The starting design is a 121-residue nanobody (VHH) directed at GrpE, the HSP-70 cofactor, from Alphaproteobacteria. All structures and binding outcomes described here are computed, not measured.

Target sequence: MIFVAGTMTMNPEIIDDFKAEVAAMVDKVRAEDGCLHYSLLVEDADKGLVNVLEKWRDDDALLVHFGQPWIMAFFEKFFPHMQDTTVKVFDISGERPLPGSE

Starting design: EVQLVESGGGLVQPGRSLTLSCAASGFTMSSYIMTWYRQAPGKQRELVAFIVRKVTNYADSVKGRFTISRDNAKNSIYLQMNSLRPEDTALYYCAAYDYLAMYMKGPEKYWGQGTQVTVSS

Folding the sequences together gives this model.
């Protein structure tokens, strides 16, 4: 099980278009085999700051996601407007309840 | 110089089989998403199948009939097409997509010139 997490910063002029495109595709992404969570959430529109949090079963599920034509098109559209990206993959050994809720 | 060269297209009767090949040079395809697309006259280019590492994916219209495979030693991918139908008639393209570049330099794609498949009696 893996998280894909971090931030993306893009030209603020495109942020509304970005939000609209994410909203249009998010249910389709979440229906993909091995997608456990998917969120590209605008934190600060004036700064073009987006939080990324995704959970995937494994690397193979994530790679199938990257192979989808609509995902390729999404990245092709918005990558020219990216200024900085600090997104990483984190290996997750397990899940447990919040401390004290057990 | 990056090149993708498709081969194996031709004229075949409905219900027959055909194997397409795509040979890559100038890069090692094992770290790429390797894809077969097709385009029929007057239609948009559509995904047929892709392979990334050991994972494969297929368009619904070809599931169970077509099989994508990769031979890393020959730096090639193949498309085995069984039970061919007139609707499979198209120009078939090989494409390579560097998914690692997606986060660093933007998506980078390479295309072949295509090989024609015609399914007709």
């Amino acid at each position: 099980m893996i998280f894909v997490a971090g931030t993306m910063t893009m030209n603020p002029e495109i942020i509304d278009d970005f939000k609209a495109e994410v909203a249009a595709m998010v249910d389709k992404v979440r229906a993909e085999d091995g997608c456990l969570h998917y969120s590209l959430l605008v934190e600060d529109a004036d700064k073009g700051l987006v939080n990324v949090l995704e959970k995937w079963r494994d690397d193979d599920a994530l790679l199938v996601h990257f192979g989808q034509p609509w995902i390729m098109a999404f990245f092709e559209k918005f990558f020219p407007h990216m200024q900085d990206t600090t997104v990483k993959v984190f290996d997750i050994s397990g899940e447990r309840p919040l401390p004290g809720s057990e | 110089e990056v090149q993708l060269v498709e081969s194996g297209g031709g004229l075949v009767q409905p219900g027959r089989s055909l194997t397409l090949s795509c040979a890559a040079s100038g890069f090692t395809m094992s770290s790429y998403i390797m894809t077969w697309y097709r385009q029929a006259p007057g239609k948009q280019r559509e995904l047929v199948a892709f392979i990334v590492r050991k994972v494969t994916n297929y368009a619904d219209s070809v599931k169970g009939r077509f099989t994508i495979s990769r031979d890393n030693a020959k730096n090639s991918i193949y498309l085995q097409m069984n039970s061919l139908r007139p609707e499979d008639t198209a120009l078939y393209y090989c494409a390579a997509y560097d998914y690692l570049a997606m986060y660093m330099k933007g998506p980078e794609k390479y295309w072949g010139q295509g090989t024609q498949v015609t399914v007709s009696s």

Numbering is sequential along each chain, not by an antibody scheme, and residues belong to the binder unless marked as the target's.

The nanobody sits on a mostly helical surface. CDR2 covers target Leu63, Val64 and Gly67, while Ile33 of CDR1 meets target Phe66, Gly67 and Met72. CDR3 gathers around target Phe66 and extends to target Phe75, Phe79 and Val87. Salt bridges join Arg53 to target Asp59 and Lys109 to target Glu76. Each variant is compared with its parent, the best design up to that point.

## Variant 1: positions 57 and 99

Swapping in aspartate in place of Asn57 and phenylalanine in place of Tyr99 is predicted to weaken binding. Residue 57 still only grazes target Val64 and Gln68, and Phe99 keeps the tyrosine's packing on target Leu63 and Phe66. The contacts do not explain the loss.

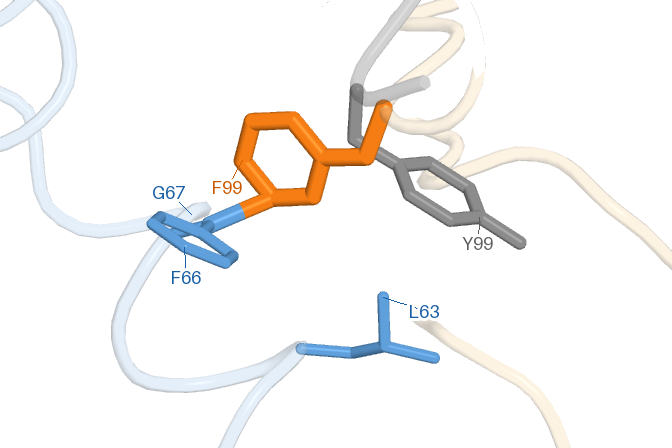
Phenylalanine in place of Tyr99, with the old side chain gray, the new one orange, and target Leu63, Phe66 and Gly67 blue. Here and below, any dashes link polar atoms that lie close in one sampled model; the text goes by what most predictions agree on, which may be fewer bonds.

## Variant 2: positions 52, 99 and 105

The prediction for leucine in place of Val52, phenylalanine in place of Tyr99 and leucine in place of Lys105 is strongly affinity-reducing. In the parent, Val52 and Tyr99 both rest on target Leu63, while Lys105 skims target Phe79. The variant has no reliable pose, so crowding by the larger residue at 52 is only a possibility.

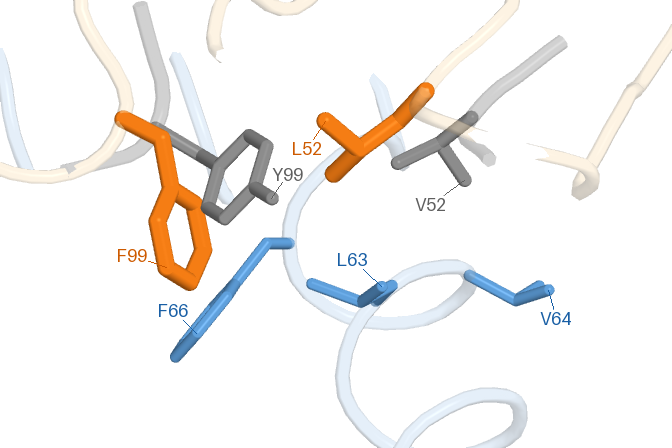
Phenylalanine in place of Tyr99 and leucine in place of Val52, beside target Leu63, Val64 and Phe66.

## Variant 3: positions 33, 97 and 105

Modeled here are alanine in place of Ile33, leucine in place of Tyr97 and arginine in place of Lys105, and they appear to impair binding. Alanine gives up isoleucine's packing on target Phe66 and Met72 and scarcely reaches target Gly67. Leu97 still meets target Met72 and residue 105 stays peripheral, so lost nonpolar bulk at 33 is a plausible cause.

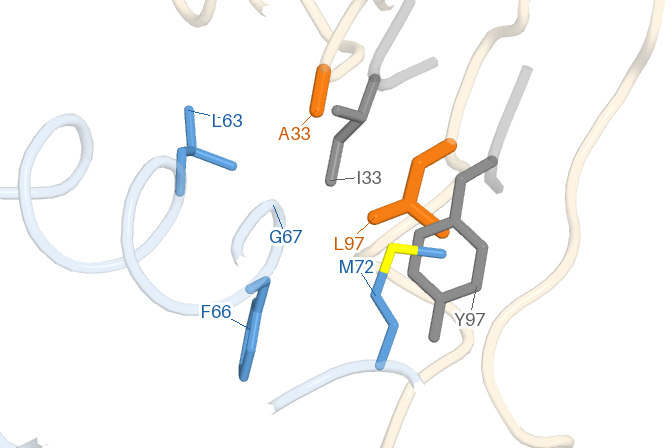
Alanine in place of Ile33 and leucine in place of Tyr97, near target Phe66, Gly67 and Met72.

## Variant 4: positions 100, 104 and 106

Serine in place of Leu100, threonine in place of Met104 and aspartate in place of Gly106 are expected to leave binding about equally good. None of these CDR3 positions does more than brush the target, before or after, which may explain the tolerance. The starting design remains the parent.

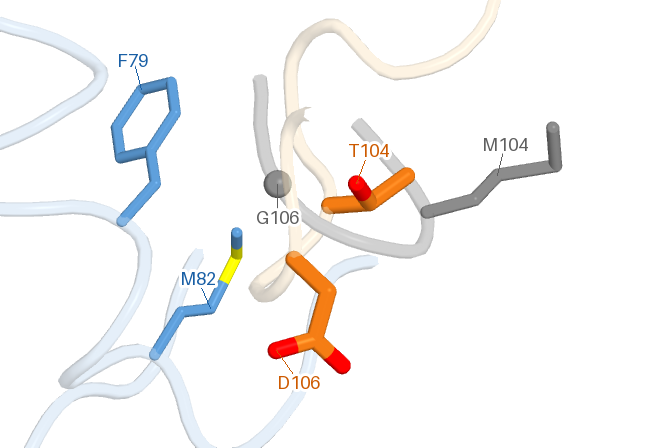
Threonine in place of Met104 and aspartate in place of Gly106, with target Phe79 and Met82.

## Variant 5: positions 52, 103 and 106

Methionine in place of Val52, valine in place of Tyr103 and methionine in place of Gly106 are computed to be sharply affinity-reducing. No dependable pose emerges. The parent's Tyr103 spans target Phe66 on a helix and target Val87 on a strand, a reach valine probably lacks, though either methionine could also contribute.

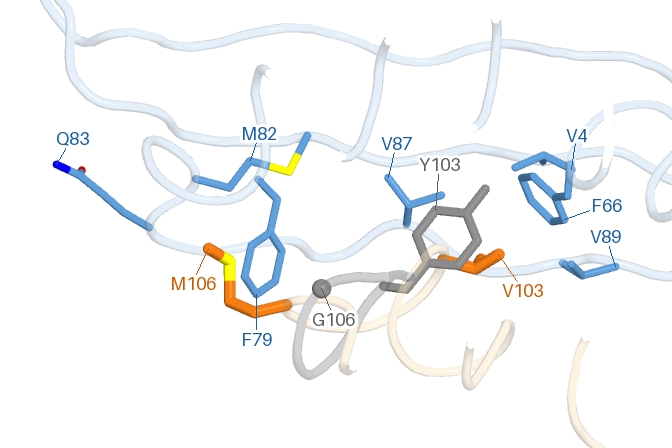
Valine in place of Tyr103 and methionine in place of Gly106, with target Phe66, Phe79 and Val87.

## Variant 6: positions 33, 57 and 103

With serine in place of Ile33, isoleucine in place of Asn57 and asparagine in place of Tyr103, modeled binding is severely impaired. Again the nanobody cannot be placed with confidence. Ile33 and Tyr103 both lie against target Phe66 in the parent, and smaller polar side chains would presumably cover that ring poorly.

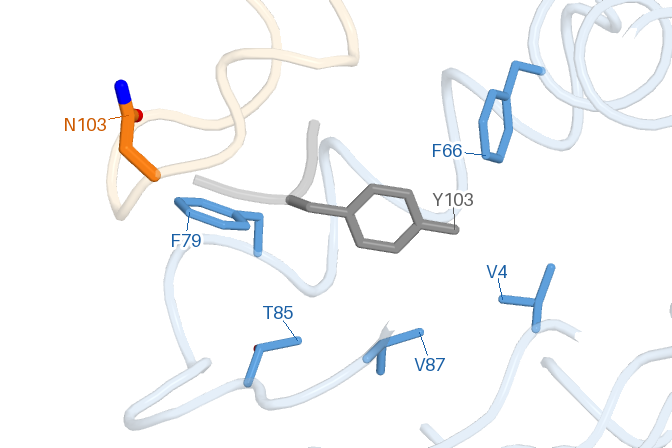
Asparagine in place of Tyr103, laid onto the parent's pose, with target Phe66, Thr85 and Val87.

## Variant 7: positions 104 and 105

Introducing threonine in place of Met104 and proline in place of Lys105 is predicted to give a stronger binder, which becomes the parent. Both old residues only skim target Phe79. Proline now packs against target Met82, and Tyr103 gains a backbone hydrogen bond to target Thr85. Since Thr104 also appears in the neutral variant 4, proline may be the main contributor, perhaps by restraining the loop beside the target's strand.

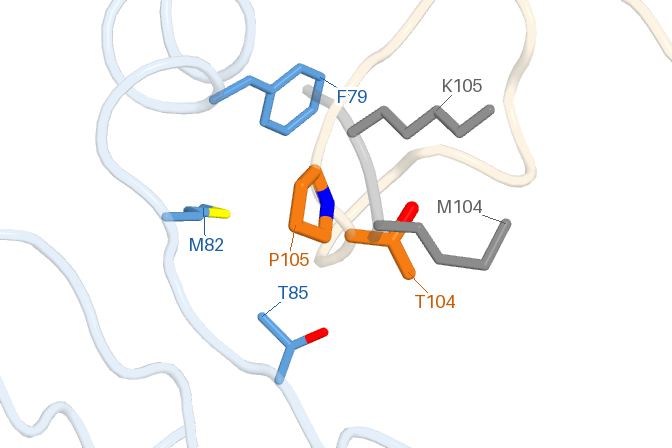
Proline in place of Lys105 and threonine in place of Met104, with the old binder laid onto the new pose near target Phe79, Met82 and Thr85.

## Variant 8: positions 50, 97 and 99

The prediction for isoleucine in place of Phe50, methionine in place of Tyr97 and tryptophan in place of Tyr99 is affinity-reducing. Residue 50 trades target Val64 for target Gln68, Pro69 and Met72, residue 97 loses target Glu76, and Trp99 keeps the tyrosine's partners. A flat ring at 50 may fit better over target Gly67, where the lack of a side chain exposes the helix backbone.

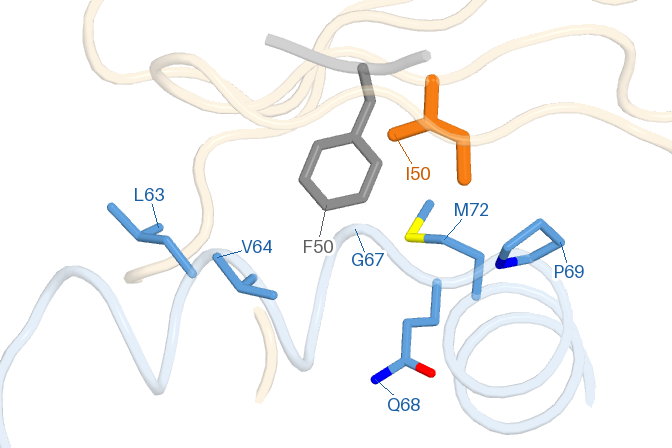
Isoleucine in place of Phe50, with target Val64, Gly67, Gln68, Pro69 and Met72.

## Variant 9: positions 33, 57 and 101

This model carries leucine in place of Ile33, glutamate in place of Asn57 and lysine in place of Ala101, which appear to enhance binding. All three are carried forward. Leu33 keeps target Phe66 and Gly67 and adds target Met72, while the longer Glu57 settles against target Val64. Lys101 has no persistent partner, so the gain plausibly comes from fuller packing at 33 or 57.

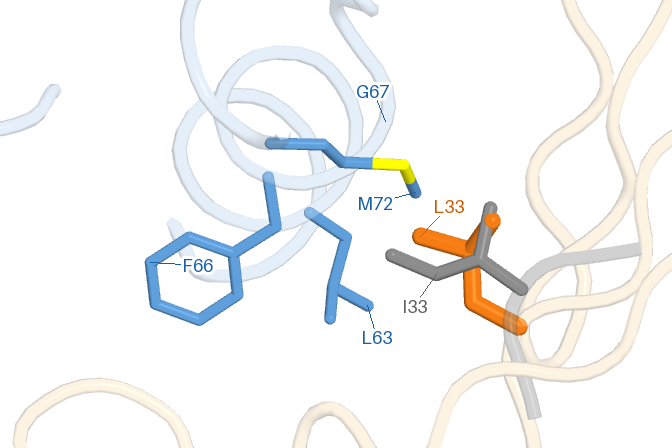
Leucine in place of Ile33, with target Phe66, Gly67 and Met72.

## Variant 10: positions 102 and 103

Putting isoleucine in place of Met102 and glycine in place of Tyr103 is expected to leave a far weaker binder. The parent's Tyr103 nestles among target Val4, Met8, Phe66, Phe75 and Val87 and hydrogen-bonds to target Glu54 and Thr85. Glycine forfeits all of this, whereas Ile102 retains target Phe66 and Phe75. The missing tyrosine is the likelier cause.

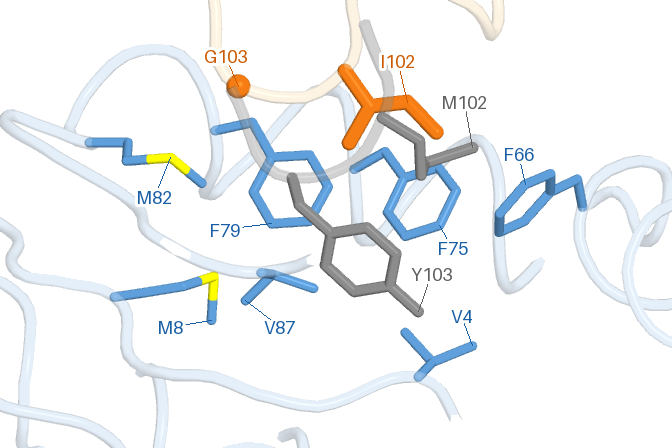
Glycine in place of Tyr103 and isoleucine in place of Met102, with target Met8, Phe66, Phe75 and Val87.

## Variant 11: positions 33 and 103

Serine in place of Leu33 and leucine in place of Tyr103 are computed to be affinity-reducing. Serine hydrogen-bonds to the backbone of target Gly67 but loses target Phe66 and Met72. Leu103 merely brushes target Phe79, and the pose shifts, rearranging the CDR2 contacts. Hydrophobicity alone seems a poor substitute for tyrosine's ring and hydroxyl.

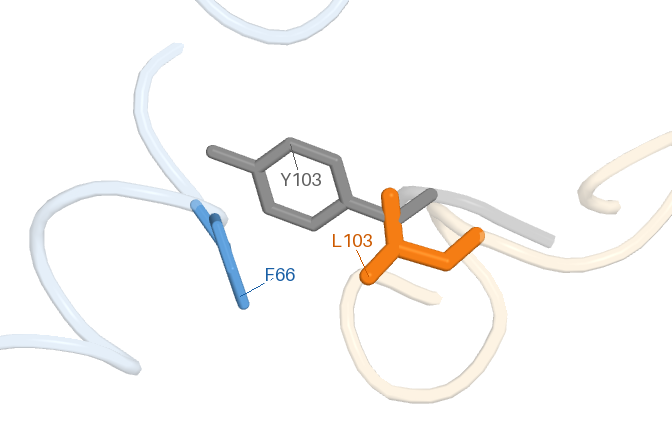
Leucine in place of Tyr103, with the old binder laid onto the new pose and target Phe66 drawn.

## Variant 12: positions 102, 107 and 109

Modeled together, alanine in place of Met102, glycine in place of Pro107 and isoleucine in place of Lys109 appear to enhance binding, and this variant becomes the parent. Residue 109 exchanges its salt bridge for packing across target Met72, Phe75, Glu76 and Phe79, while framework Arg45 takes over pairing with target Glu76. Thr35 and Tyr37 close onto target Met72, and Ala102 still reaches target Phe66 and Phe75. Gly107 largely lets go of target Phe79, but may free the loop to seat isoleucine on this mostly nonpolar patch.

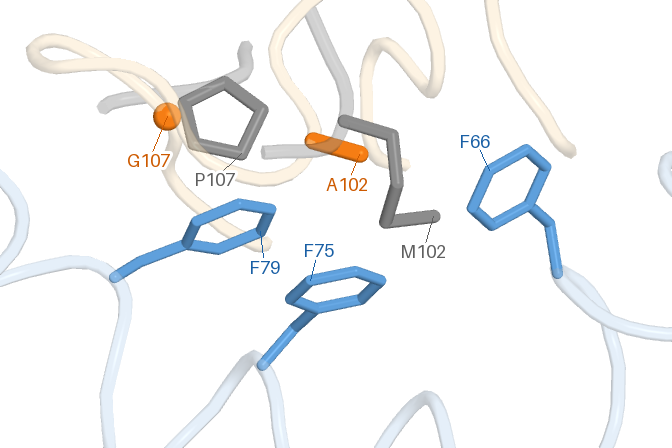
Alanine in place of Met102 and glycine in place of Pro107, with target Phe66, Phe75 and Phe79.

## Variant 13: positions 50 and 108

Swapping in isoleucine in place of Phe50 and tyrosine in place of Glu108 is predicted to weaken binding. Ile50 keeps target Gly67 but loses target Val64, as in variant 8, and Tyr108 finds no lasting contact. The repeat suggests a preference for phenylalanine at 50, although neither variant isolates it.

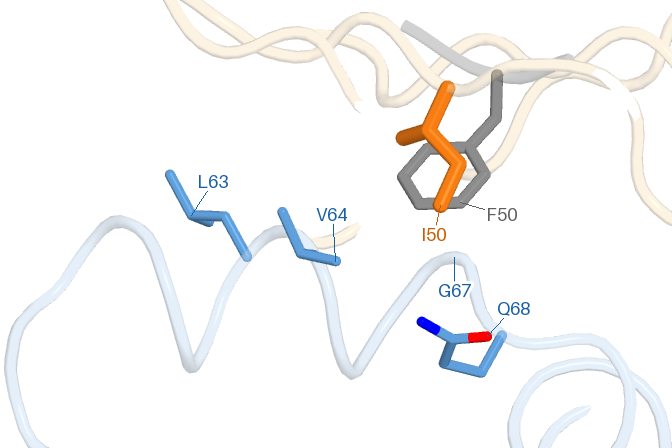
Isoleucine in place of Phe50, beside target Leu63, Val64, Gly67 and Gln68.

## Variant 14: positions 55, 99 and 109

The prediction for tyrosine in place of Val55 and tryptophan in place of both Tyr99 and Ile109 is strongly affinity-reducing. Tyr55 trades target Leu63 for target Val64, and Trp99 keeps the same partners. Trp109 loses target Phe75 and Phe79, while the unchanged Tyr97 parts from target Phe66 and Met72. The larger rings may disrupt an already close fit.

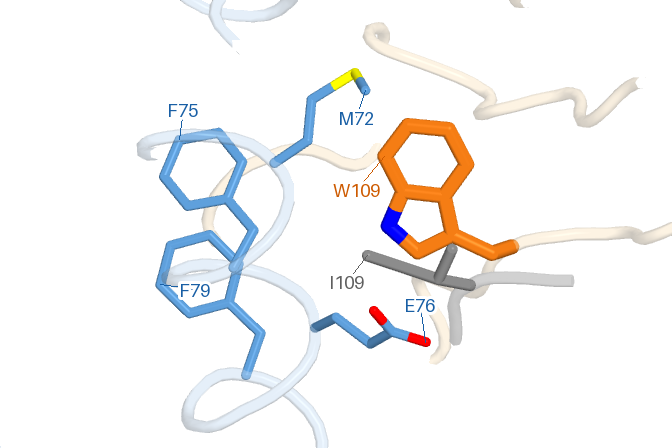
Tryptophan in place of Ile109, with target Met72, Phe75, Glu76 and Phe79.

## Variant 15: positions 105 and 107

Restoring lysine in place of Pro105 and proline in place of Gly107 appears to impair modeled binding greatly. Residue 105 leaves target Gln83. Pro107 gains packing on target Phe75, Glu76 and Phe79, yet Thr35 and Tyr37 lose target Met72 and the Arg45 salt bridge disappears. Loop shape probably matters more here than the contacts of residue 107 itself.

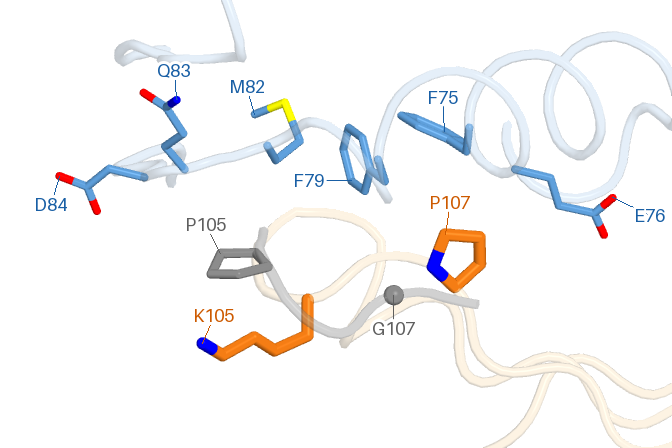
Lysine in place of Pro105 and proline in place of Gly107, with target Phe75, Glu76, Phe79 and Gln83.

## Variant 16: positions 103 and 107

Asparagine in place of Tyr103 and valine in place of Gly107 are expected to leave a much weaker binder. Asn103 touches target Val87 and makes a backbone hydrogen bond to target Thr85, but loses target Met8 and Glu54. Val107 leans on target Phe79, and Thr35 and Tyr37 again lose target Met72. Both shorter reach at 103 and added bulk at 107 may be costly.

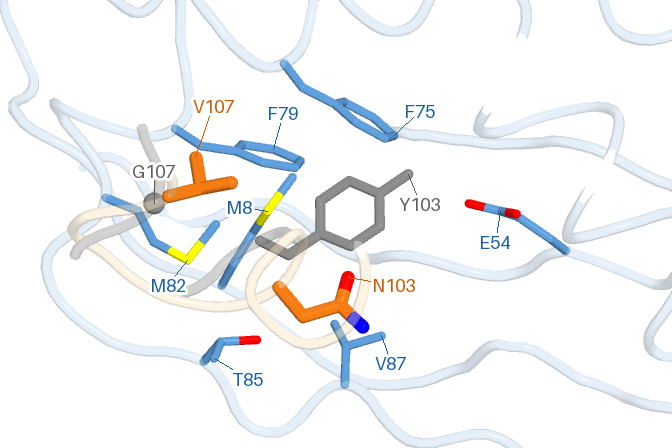
Asparagine in place of Tyr103 and valine in place of Gly107, with target Met8, Glu54, Phe79 and Val87.

## Variant 17: positions 53 and 97

Phenylalanine in place of Arg53 and histidine in place of Tyr97 are computed to be sharply affinity-reducing. Residue 53 stays on target Leu63. His97 keeps target Met72 and Phe79 but loses target Phe75 and Phe66, including the hydrogen bond to the latter's backbone. Histidine is probably too short to stand in for tyrosine, though removing the charge at 53 may also matter.

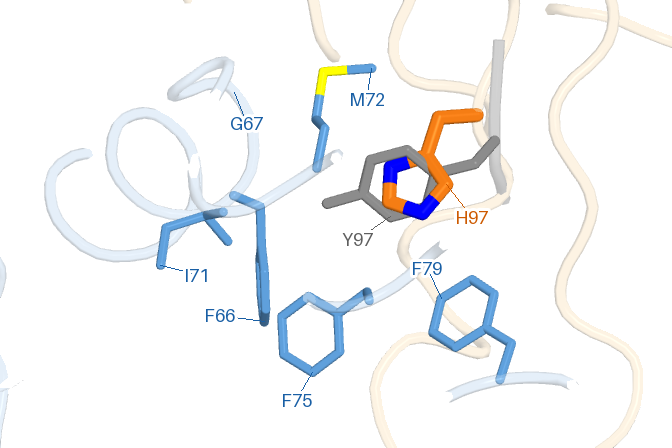
Histidine in place of Tyr97, with target Phe66, Met72, Phe75 and Phe79.

## Variant 18: positions 52 and 104

Modeled here are tryptophan in place of Val52 and leucine in place of Thr104, and they appear to impair binding severely. Each keeps its partner, target Leu63 and Thr85 respectively, but Leu33 loses target Phe66 and Gly67, and Arg53 loses target Leu63. Tryptophan may wedge these neighbors away, consistent with the other enlargements at 52.

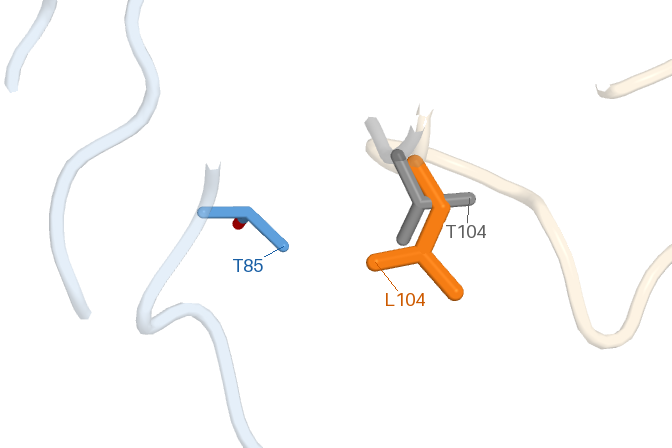
Leucine in place of Thr104, beside target Thr85.

## The resulting design

Variant 12 is the best overall and is predicted to bind far better than the starting design, with a confidently modeled interface. It combines Leu33, Glu57, Lys101, Ala102, Thr104, Pro105, Gly107 and Ile109.

Final sequence: EVQLVESGGGLVQPGRSLTLSCAASGFTMSSYLMTWYRQAPGKQRELVAFIVRKVTEYADSVKGRFTISRDNAKNSIYLQMNSLRPEDTALYYCAAYDYLKAYTPGGEIYWGQGTQVTVSS

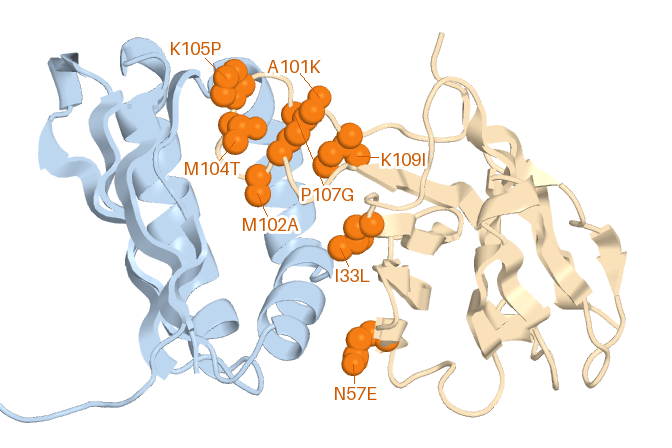
The final complex, with the target pale blue, the binder pale orange and side chains that differ from the start as orange spheres.

## What this target wants

Every variant combines mutations, so preferences at single positions are inferences. The predictions favor close nonpolar coverage of target Phe66, Met72, Phe75 and Phe79, anchored by tyrosines that both pack and hydrogen-bond. Tyr97 bonds to the backbone of target Phe66, and Tyr103 reaches target Met8, Val87 and Glu54 in the strands. Every variant replacing either is predicted to bind worse.

Around these, the predictions favor a substantial aliphatic residue such as leucine at 33, phenylalanine at 50, compact valine at 52 and tyrosine at 99. Isoleucine suits 109, with Arg45 answering the charge of target Glu76. Pro105 and Gly107 together seem to give CDR3 a suitable shape, and alanine suffices at 102.

The predictions argue against small or polar residues at 33, anything smaller than tyrosine at 97 or 103, and added bulk at 52 or 107. Large new rings at 55, 99 and 109 are also disfavored, at least in combination.